The surface this nanobody covers, on an antibiotic biosynthesis monooxygenase from the Terrabacteria group, is part helix and part β-strand, with hydrophobic side chains set among charged and polar ones. All structures and binding changes here come from computational prediction, and none has been measured at the bench.

Target sequence: MGFRRAPLNDLYTHGRWVVKEGAQEKLRAAWQEFAEWTSENVPGAIPGQARLLEDLDDPRVFYSFGPWESLEAIAAWRANPGFQERIGRIREVLDSVETHTLRTVVAR

Starting nanobody: QVQLQESGGGLVQAGGSLRLSCAASGNIRSITASGWYRQAPGKEREFVAGIQGGVTFYADSVKGRFTISRDNAKNTVYLQMNSLKPEDTAVYYCAALGRYSLLAYWGQGTQVTVSS

Co-folded model of the target and the binder:
């Protein structure tokens, strides 16, 4: 009856990750394992769409985005012992990290 | 460092109400989300209610009966529990999530017991 529209992801988590000097590959490998663990173990993670992106202007800075089904799923993820263990180890290779929980307000 | 202190637990008859409080201290500007979990004897800890910014969300088992809220002036998160049932009996834990640490911080827990 109308045009088909792709479902819109409403919620995202975002991270800005600043690695210690020379730790780029350590972050990439640890984040990949963390994302795989999340996809396999955390209800409400939307599979296949998480990204870790390199800042081309600053080689120590990375950005992550991942869509989620609900705020409950995000909260459960962050509180999960598996999350806490993995984040604890990832933080050892970071100078800093900052996270945000975001809702889509415009989409095409 | 964030410290959380719960209060307001106790014994109440079914149908009654209680209000739990969770006062936060330390680096409170680093908190991005807060919530309540509960654990009954012999069961896994389960999510009850959360607040992210001004947005609240609830487990299905408590929707319509429980309300989470935040008083920013007091750095305190509340759980108003109405129409309590024996099934709500548990230790209730306050949790907060760190924006810059990504760590979860937990209170010590407060016992809620709902009798018939």

Numbering is sequential along each chain rather than following an antibody scheme. At the start, the binder's framework residues F47 and W106 and CDR2 residues V55 and F57 lie against the target's helical stretch from L71 to A79. CDR3 covers most of the rest, from target R78, Q84 and R91 across to the strand that includes V97 to H100.

The first design makes L103G in CDR3, where the leucine only grazes target Q84 and R91. Predicted binding is weaker than for the starting nanobody. The glycine barely reaches target F83, and two neighbours lose backbone hydrogen bonds, binder S101 to target R91 and binder L102 to target Q84. Glycine probably loosens the loop, so the leucine may matter more than its contacts suggest.

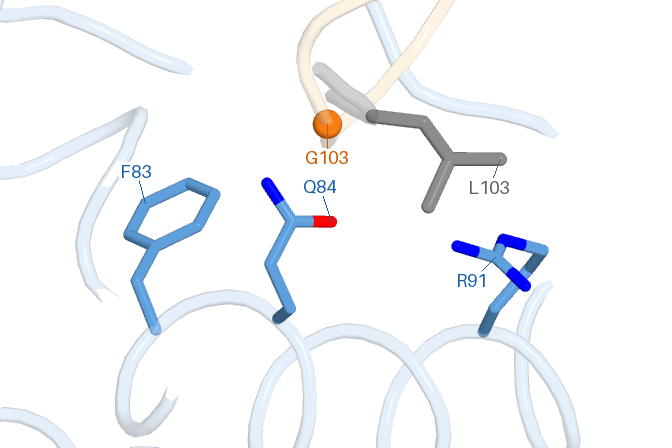
L103G with target F83, Q84 and R91, the old side chain in gray, the new residue in orange and the target residues in blue. Dashes in these pictures mark polar contacts in a single prediction; the text counts only contacts that most of the models share.

Again from the start, L103Y is paired with Y58F in CDR2, where the tyrosine only brushes target E72. The pair is expected to reduce affinity. F58 stays just as peripheral, while Y103 rests against target Q84, G88 and R91. Binder S101 loses its bond to R91, and binder L102 leaves target F83. The larger ring may displace the loop, though the two mutations are not separated here.

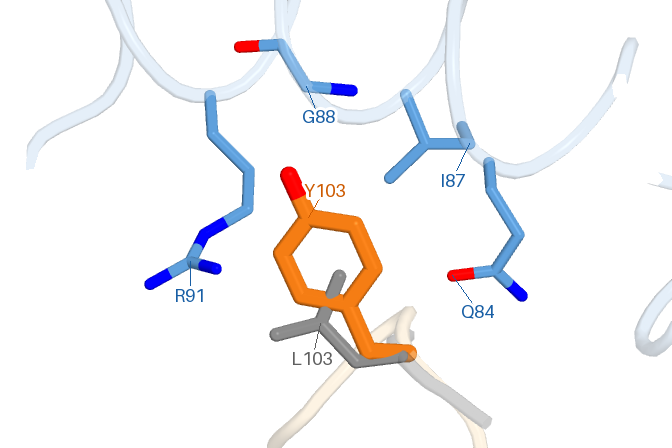
L103Y beside target Q84, I87, G88 and R91.

Next come F57V and A104T. Binder F57 covers target L71, E72 and A75, and A104 bonds through its backbone to target Q84. Predicted binding is essentially unchanged, so the start is kept. Valine reaches only L71, whereas threonine adds hydrogen bonds to Q84 and the backbone of target R78. A loss and a gain may cancel, or both may be small.

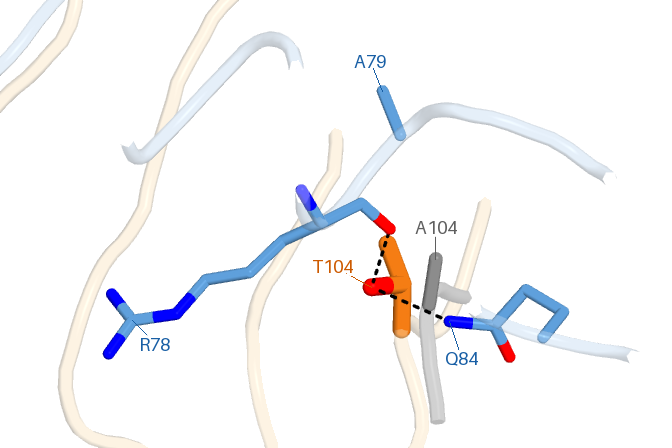
A104T with target R78, A79 and Q84.

Y58N and L97M change that peripheral tyrosine and a CDR3 leucine lying against target R78. Predicted binding is reduced. Each new residue touches much the same spot as the old one, but binder S101 and L102 lose their backbone bonds to target R91 and Q84, and L102 comes off target F83. The cost seems indirect and cannot be assigned to either mutation.

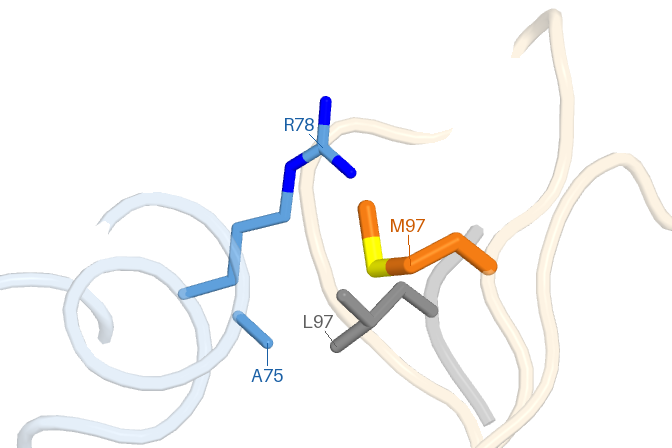
L97M next to target A75 and R78.

L103F, on its own, replaces the leucine that skims target Q84 and R91. Predicted binding is much weaker than at the start. The ring makes broad contact with target Q84, I87, G88 and R91, yet, as with tyrosine, binder S101 loses its bond to R91 and binder L102 loses target F83. An aromatic here seems to gain its contacts at the expense of how the rest of the loop sits.

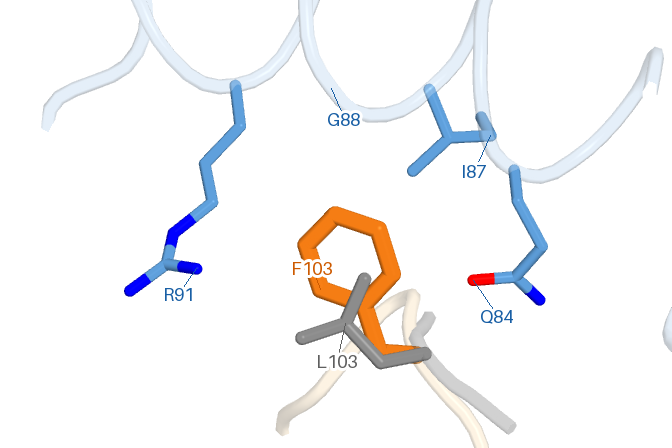
L103F among target Q84, I87, G88 and R91.

R99T and L102E are made together in CDR3. Binder R99 lies along target E98 and hydrogen-bonds to target T99 and H100, while L102 sits among target W17, F83, I87, V97 and T99. This design is expected to reduce affinity greatly. The binder can no longer be placed reliably, so there are no new contacts to interpret. Burying a carboxylate in a hydrophobic pocket is a likely penalty, as is losing the arginine's hydrogen bonds, and either could dominate.

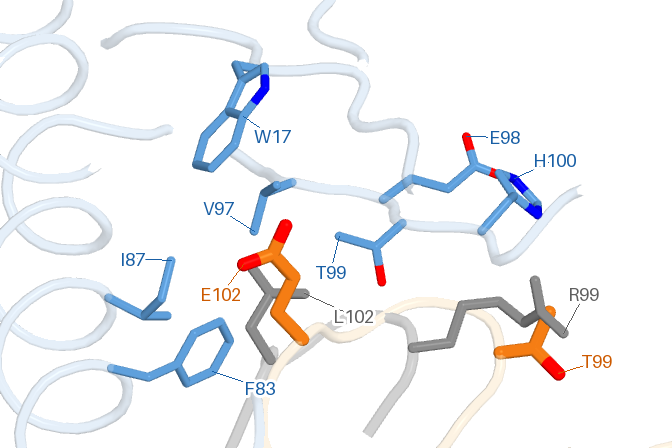
L102E and R99T with target W17, F83, I87, V97, E98, T99 and H100.

A33E changes a CDR1 alanine that has no consistent contact with the target. Predicted binding is improved, and this becomes the best design so far. The glutamate reaches target A75 and forms a salt bridge with target R78. Binder F47 also picks up A75, and binder Q52 gains a hydrogen bond to target T101. The likely benefit is that an idle position now supplies a complementary charge without costing existing contacts.

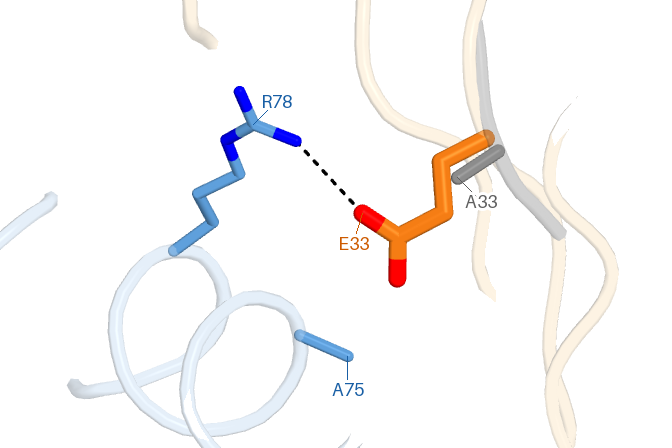
A33E with target A75 and R78.

With E33 carried forward, S101R replaces the serine whose backbone bonds to target R91. Predicted binding is sharply reduced. The new arginine lies close to R91 and that hydrogen bond is gone, as are the contacts of binder E33 and F57 with target A75. Repulsion between the two positive charges probably shifts the binder enough to be felt across the interface.

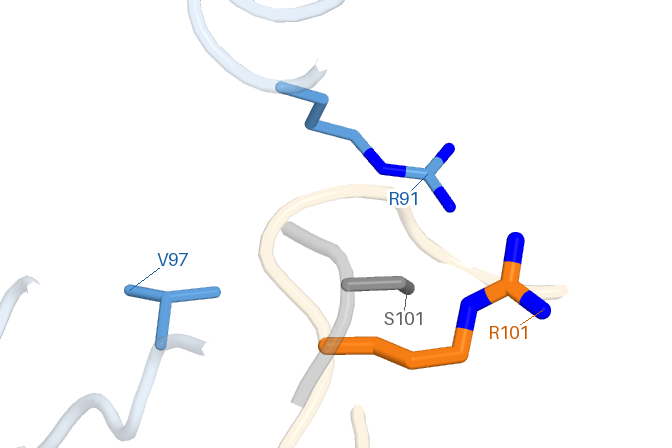
S101R near target R91 and V97.

Y100F removes the hydroxyl from a CDR3 tyrosine that leans on target E98. Predicted binding is about the same as for the best design so far, and the tyrosine stays. Phenylalanine makes the same contact, which suggests the hydroxyl contributes little.

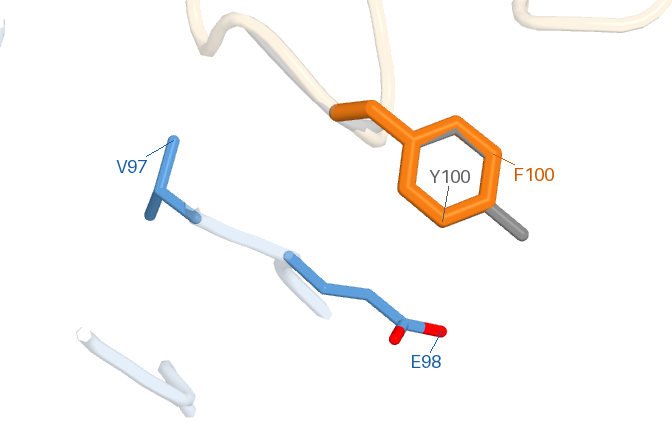
Y100F beside target V97 and E98.

The following design combines R99S with L103F. Binder R99 engages target E98, T99 and H100, and in the E33 background L103 rests on target R91. Predicted binding is far weaker. Serine keeps the backbone-to-backbone bond with T99 but none of the arginine's other contacts, and F103 meets target G88 and R91. Since L103F was already very costly alone, the share due to R99S remains unknown.

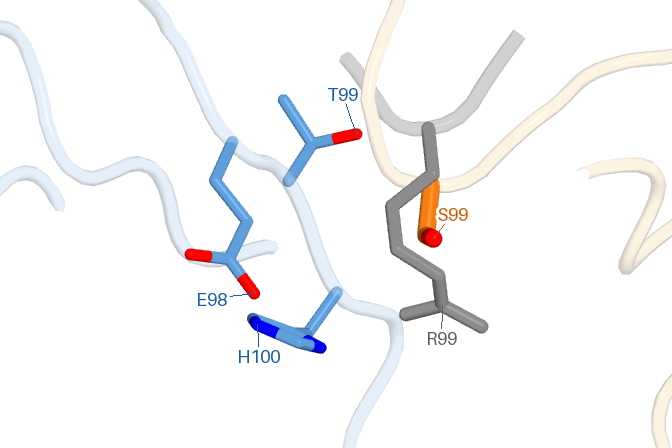
R99S with target E98, T99 and H100.

E33F exchanges the glutamate that touches target A75 and pairs with target R78 for an aromatic ring. The mutation is expected to reduce affinity. Phenylalanine still contacts A75 but cannot form the salt bridge, and the hydrogen bonds from binder Q52 and S101 also go. With both alanine and phenylalanine behind glutamate, charge seems to matter more here than filling space.

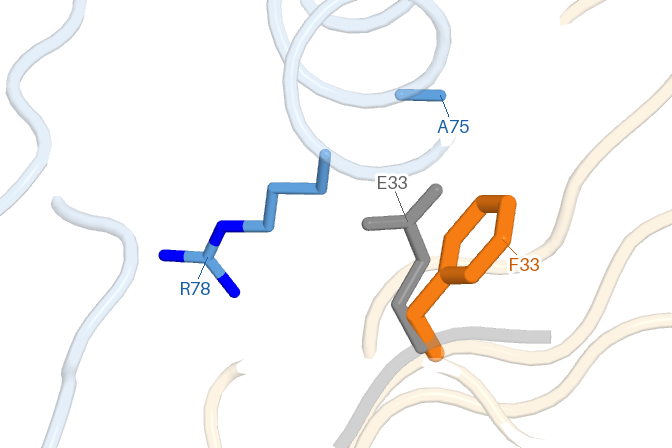
E33F next to target A75 and R78.

S101T and A104M alter two CDR3 residues whose backbones bond to target R91 and Q84 respectively, with the alanine also lying against Q84. Predicted binding is stronger, and both join E33 in the best design so far. The two backbone bonds survive, and methionine extends onto target R78 and A79, although binder L102 gives up its contact with target F83 and its bond to Q84. The added packing against the helix is a plausible cause, but the threonine may contribute too.

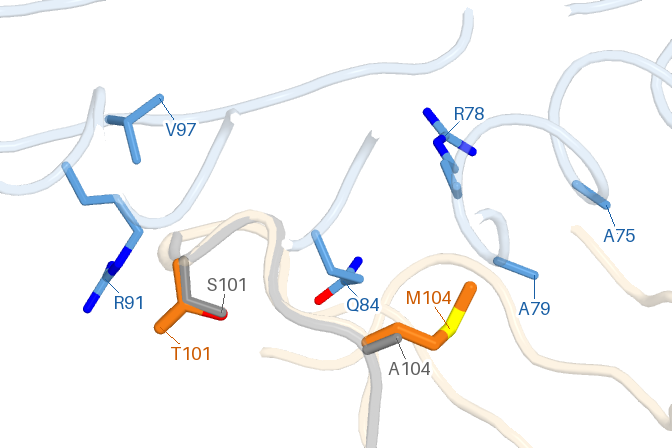
A104M and S101T with target A75, R78, A79, Q84, R91 and V97.

On this new background come Q52E and M104L. Binder Q52 hydrogen-bonds to target T101, and M104 spans target R78 and A79. Predicted binding hardly changes, and neither mutation is kept. E52 trades the hydrogen bond for a salt bridge to R78 and contact with target L71, while L104 holds A79 but loses R78. The effects may offset each other, or a second acid may offer little to an arginine already paired with binder E33.

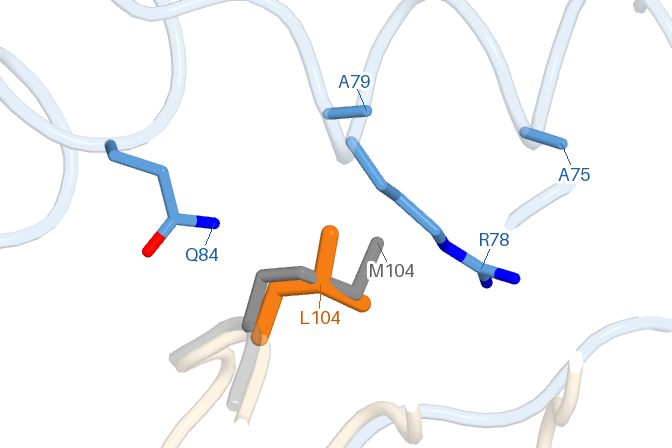
M104L beside target A75, R78, A79 and Q84.

L97E puts an acid in place of the leucine lying against target R78. Relative to the best design so far, predicted binding is reduced. The glutamate keeps that contact and adds a salt bridge to R78, so the contacts alone do not explain the result. Perhaps stripping water from a carboxylate at this position costs more than the extra ion pair returns.

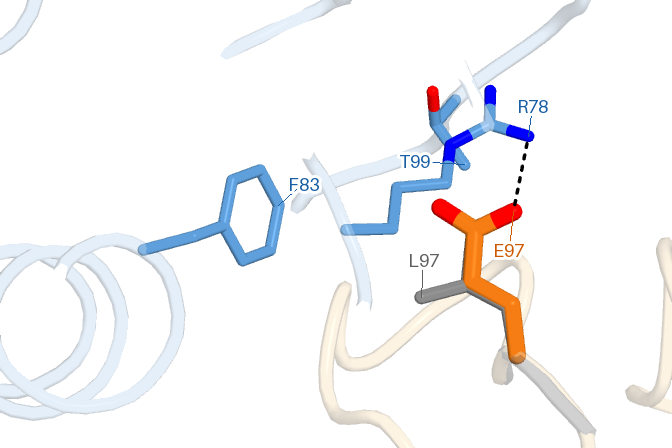
L97E with target R78, F83 and T99.

F57L and L97Y replace the ring over target L71, E72 and A75 and the leucine on target R78. Together they are expected to reduce affinity. Y97 keeps R78 and adds target F83 and T99, but L57 falls short of A75. Binder E33 and Y37 also lose their hold on A75, and binder F47 leaves target E72, which points to a looser fit along the helix.

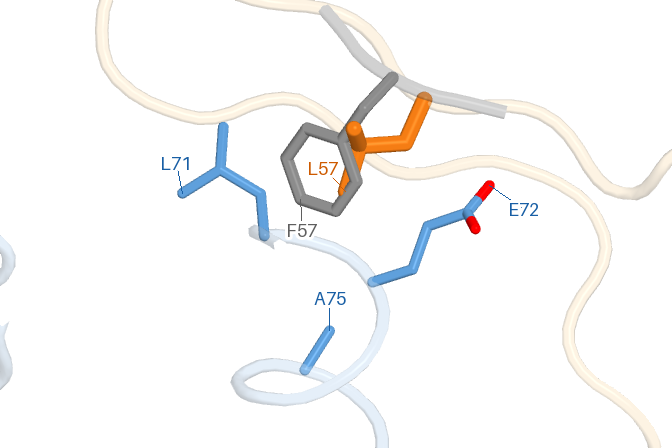
F57L with target L71, E72 and A75.

L103T places a smaller, polar side chain where leucine rests on target R91. Predicted binding is effectively unchanged, and the leucine is retained. Threonine hydrogen-bonds to R91, and binder L102 regains target F83 and Q84. Unlike glycine or an aromatic, a side chain of moderate size appears to leave the loop well seated.

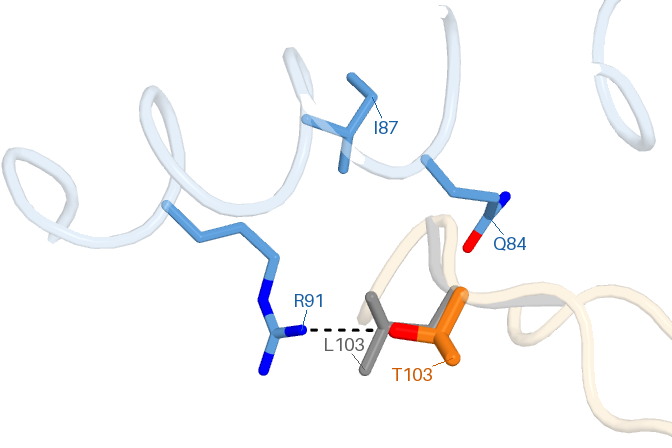
L103T near target Q84, I87 and R91.

L97Y is then made alone, again replacing the leucine against target R78. Predicted binding stays level with the best design so far, and the mutation is not adopted. Tyrosine touches R78 and target F83, while binder F47 loses target A75 and binder R99 loses target E98. The tolerance of tyrosine implicates F57L, alone or in combination, in the earlier pair's decline. Shortening F57 is not always costly, however, since F57V was tolerated alongside A104T.

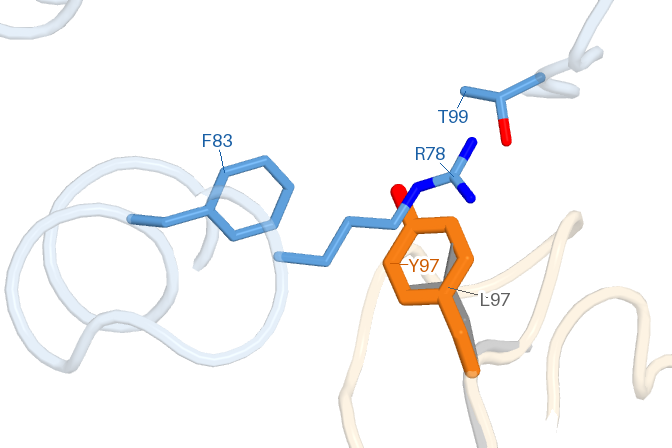
L97Y with target R78, F83 and T99.

The best design overall carries A33E, S101T and A104M, which together are expected to enhance affinity greatly over the starting nanobody.

Final sequence: QVQLQESGGGLVQAGGSLRLSCAASGNIRSITESGWYRQAPGKEREFVAGIQGGVTFYADSVKGRFTISRDNAKNTVYLQMNSLKPEDTAVYYCAALGRYTLLMYWGQGTQVTVSS

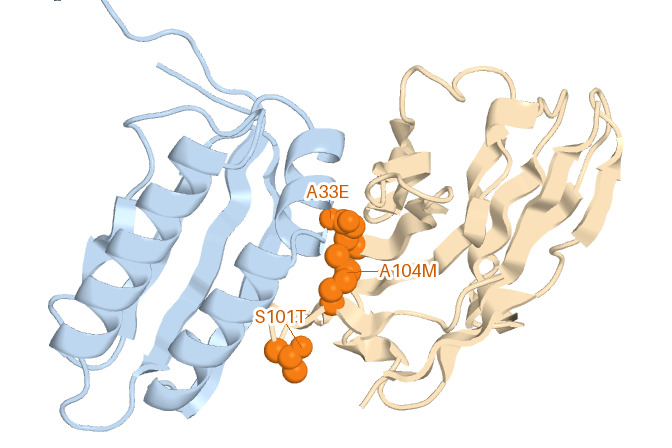
The whole final complex, with the target in pale blue, the binder in pale orange and the side chains changed by A33E, S101T and A104M as orange spheres.

On this target's helical side, the predictions favor a glutamate at binder position 33 to pair with target R78, the clearest gain from a single mutation. Placement matters, since a further acid at 97 weakens predicted binding and one at 52, tried with M104L, brings no net gain. Position 97 does better with leucine or tyrosine. The best design covers the target from L71 to A79 with binder Y37, F47, V55, F57 and W106, together with a methionine at 104, favored in combination with threonine at 101.

Toward the strand, the predictions favor keeping binder R99 along target E98 to H100 and binder L102 in the hydrophobic pocket by target W17, I87 and V97, although neither was changed alone. Tyrosine or phenylalanine serves at binder position 100. Near target R91, the preference is for a small, neutral residue at binder 101 that preserves the backbone hydrogen bond, and a moderate one such as leucine or threonine at 103. The things to avoid are a positive charge at 101, glycine or an aromatic at 103, and probably any charge at 102.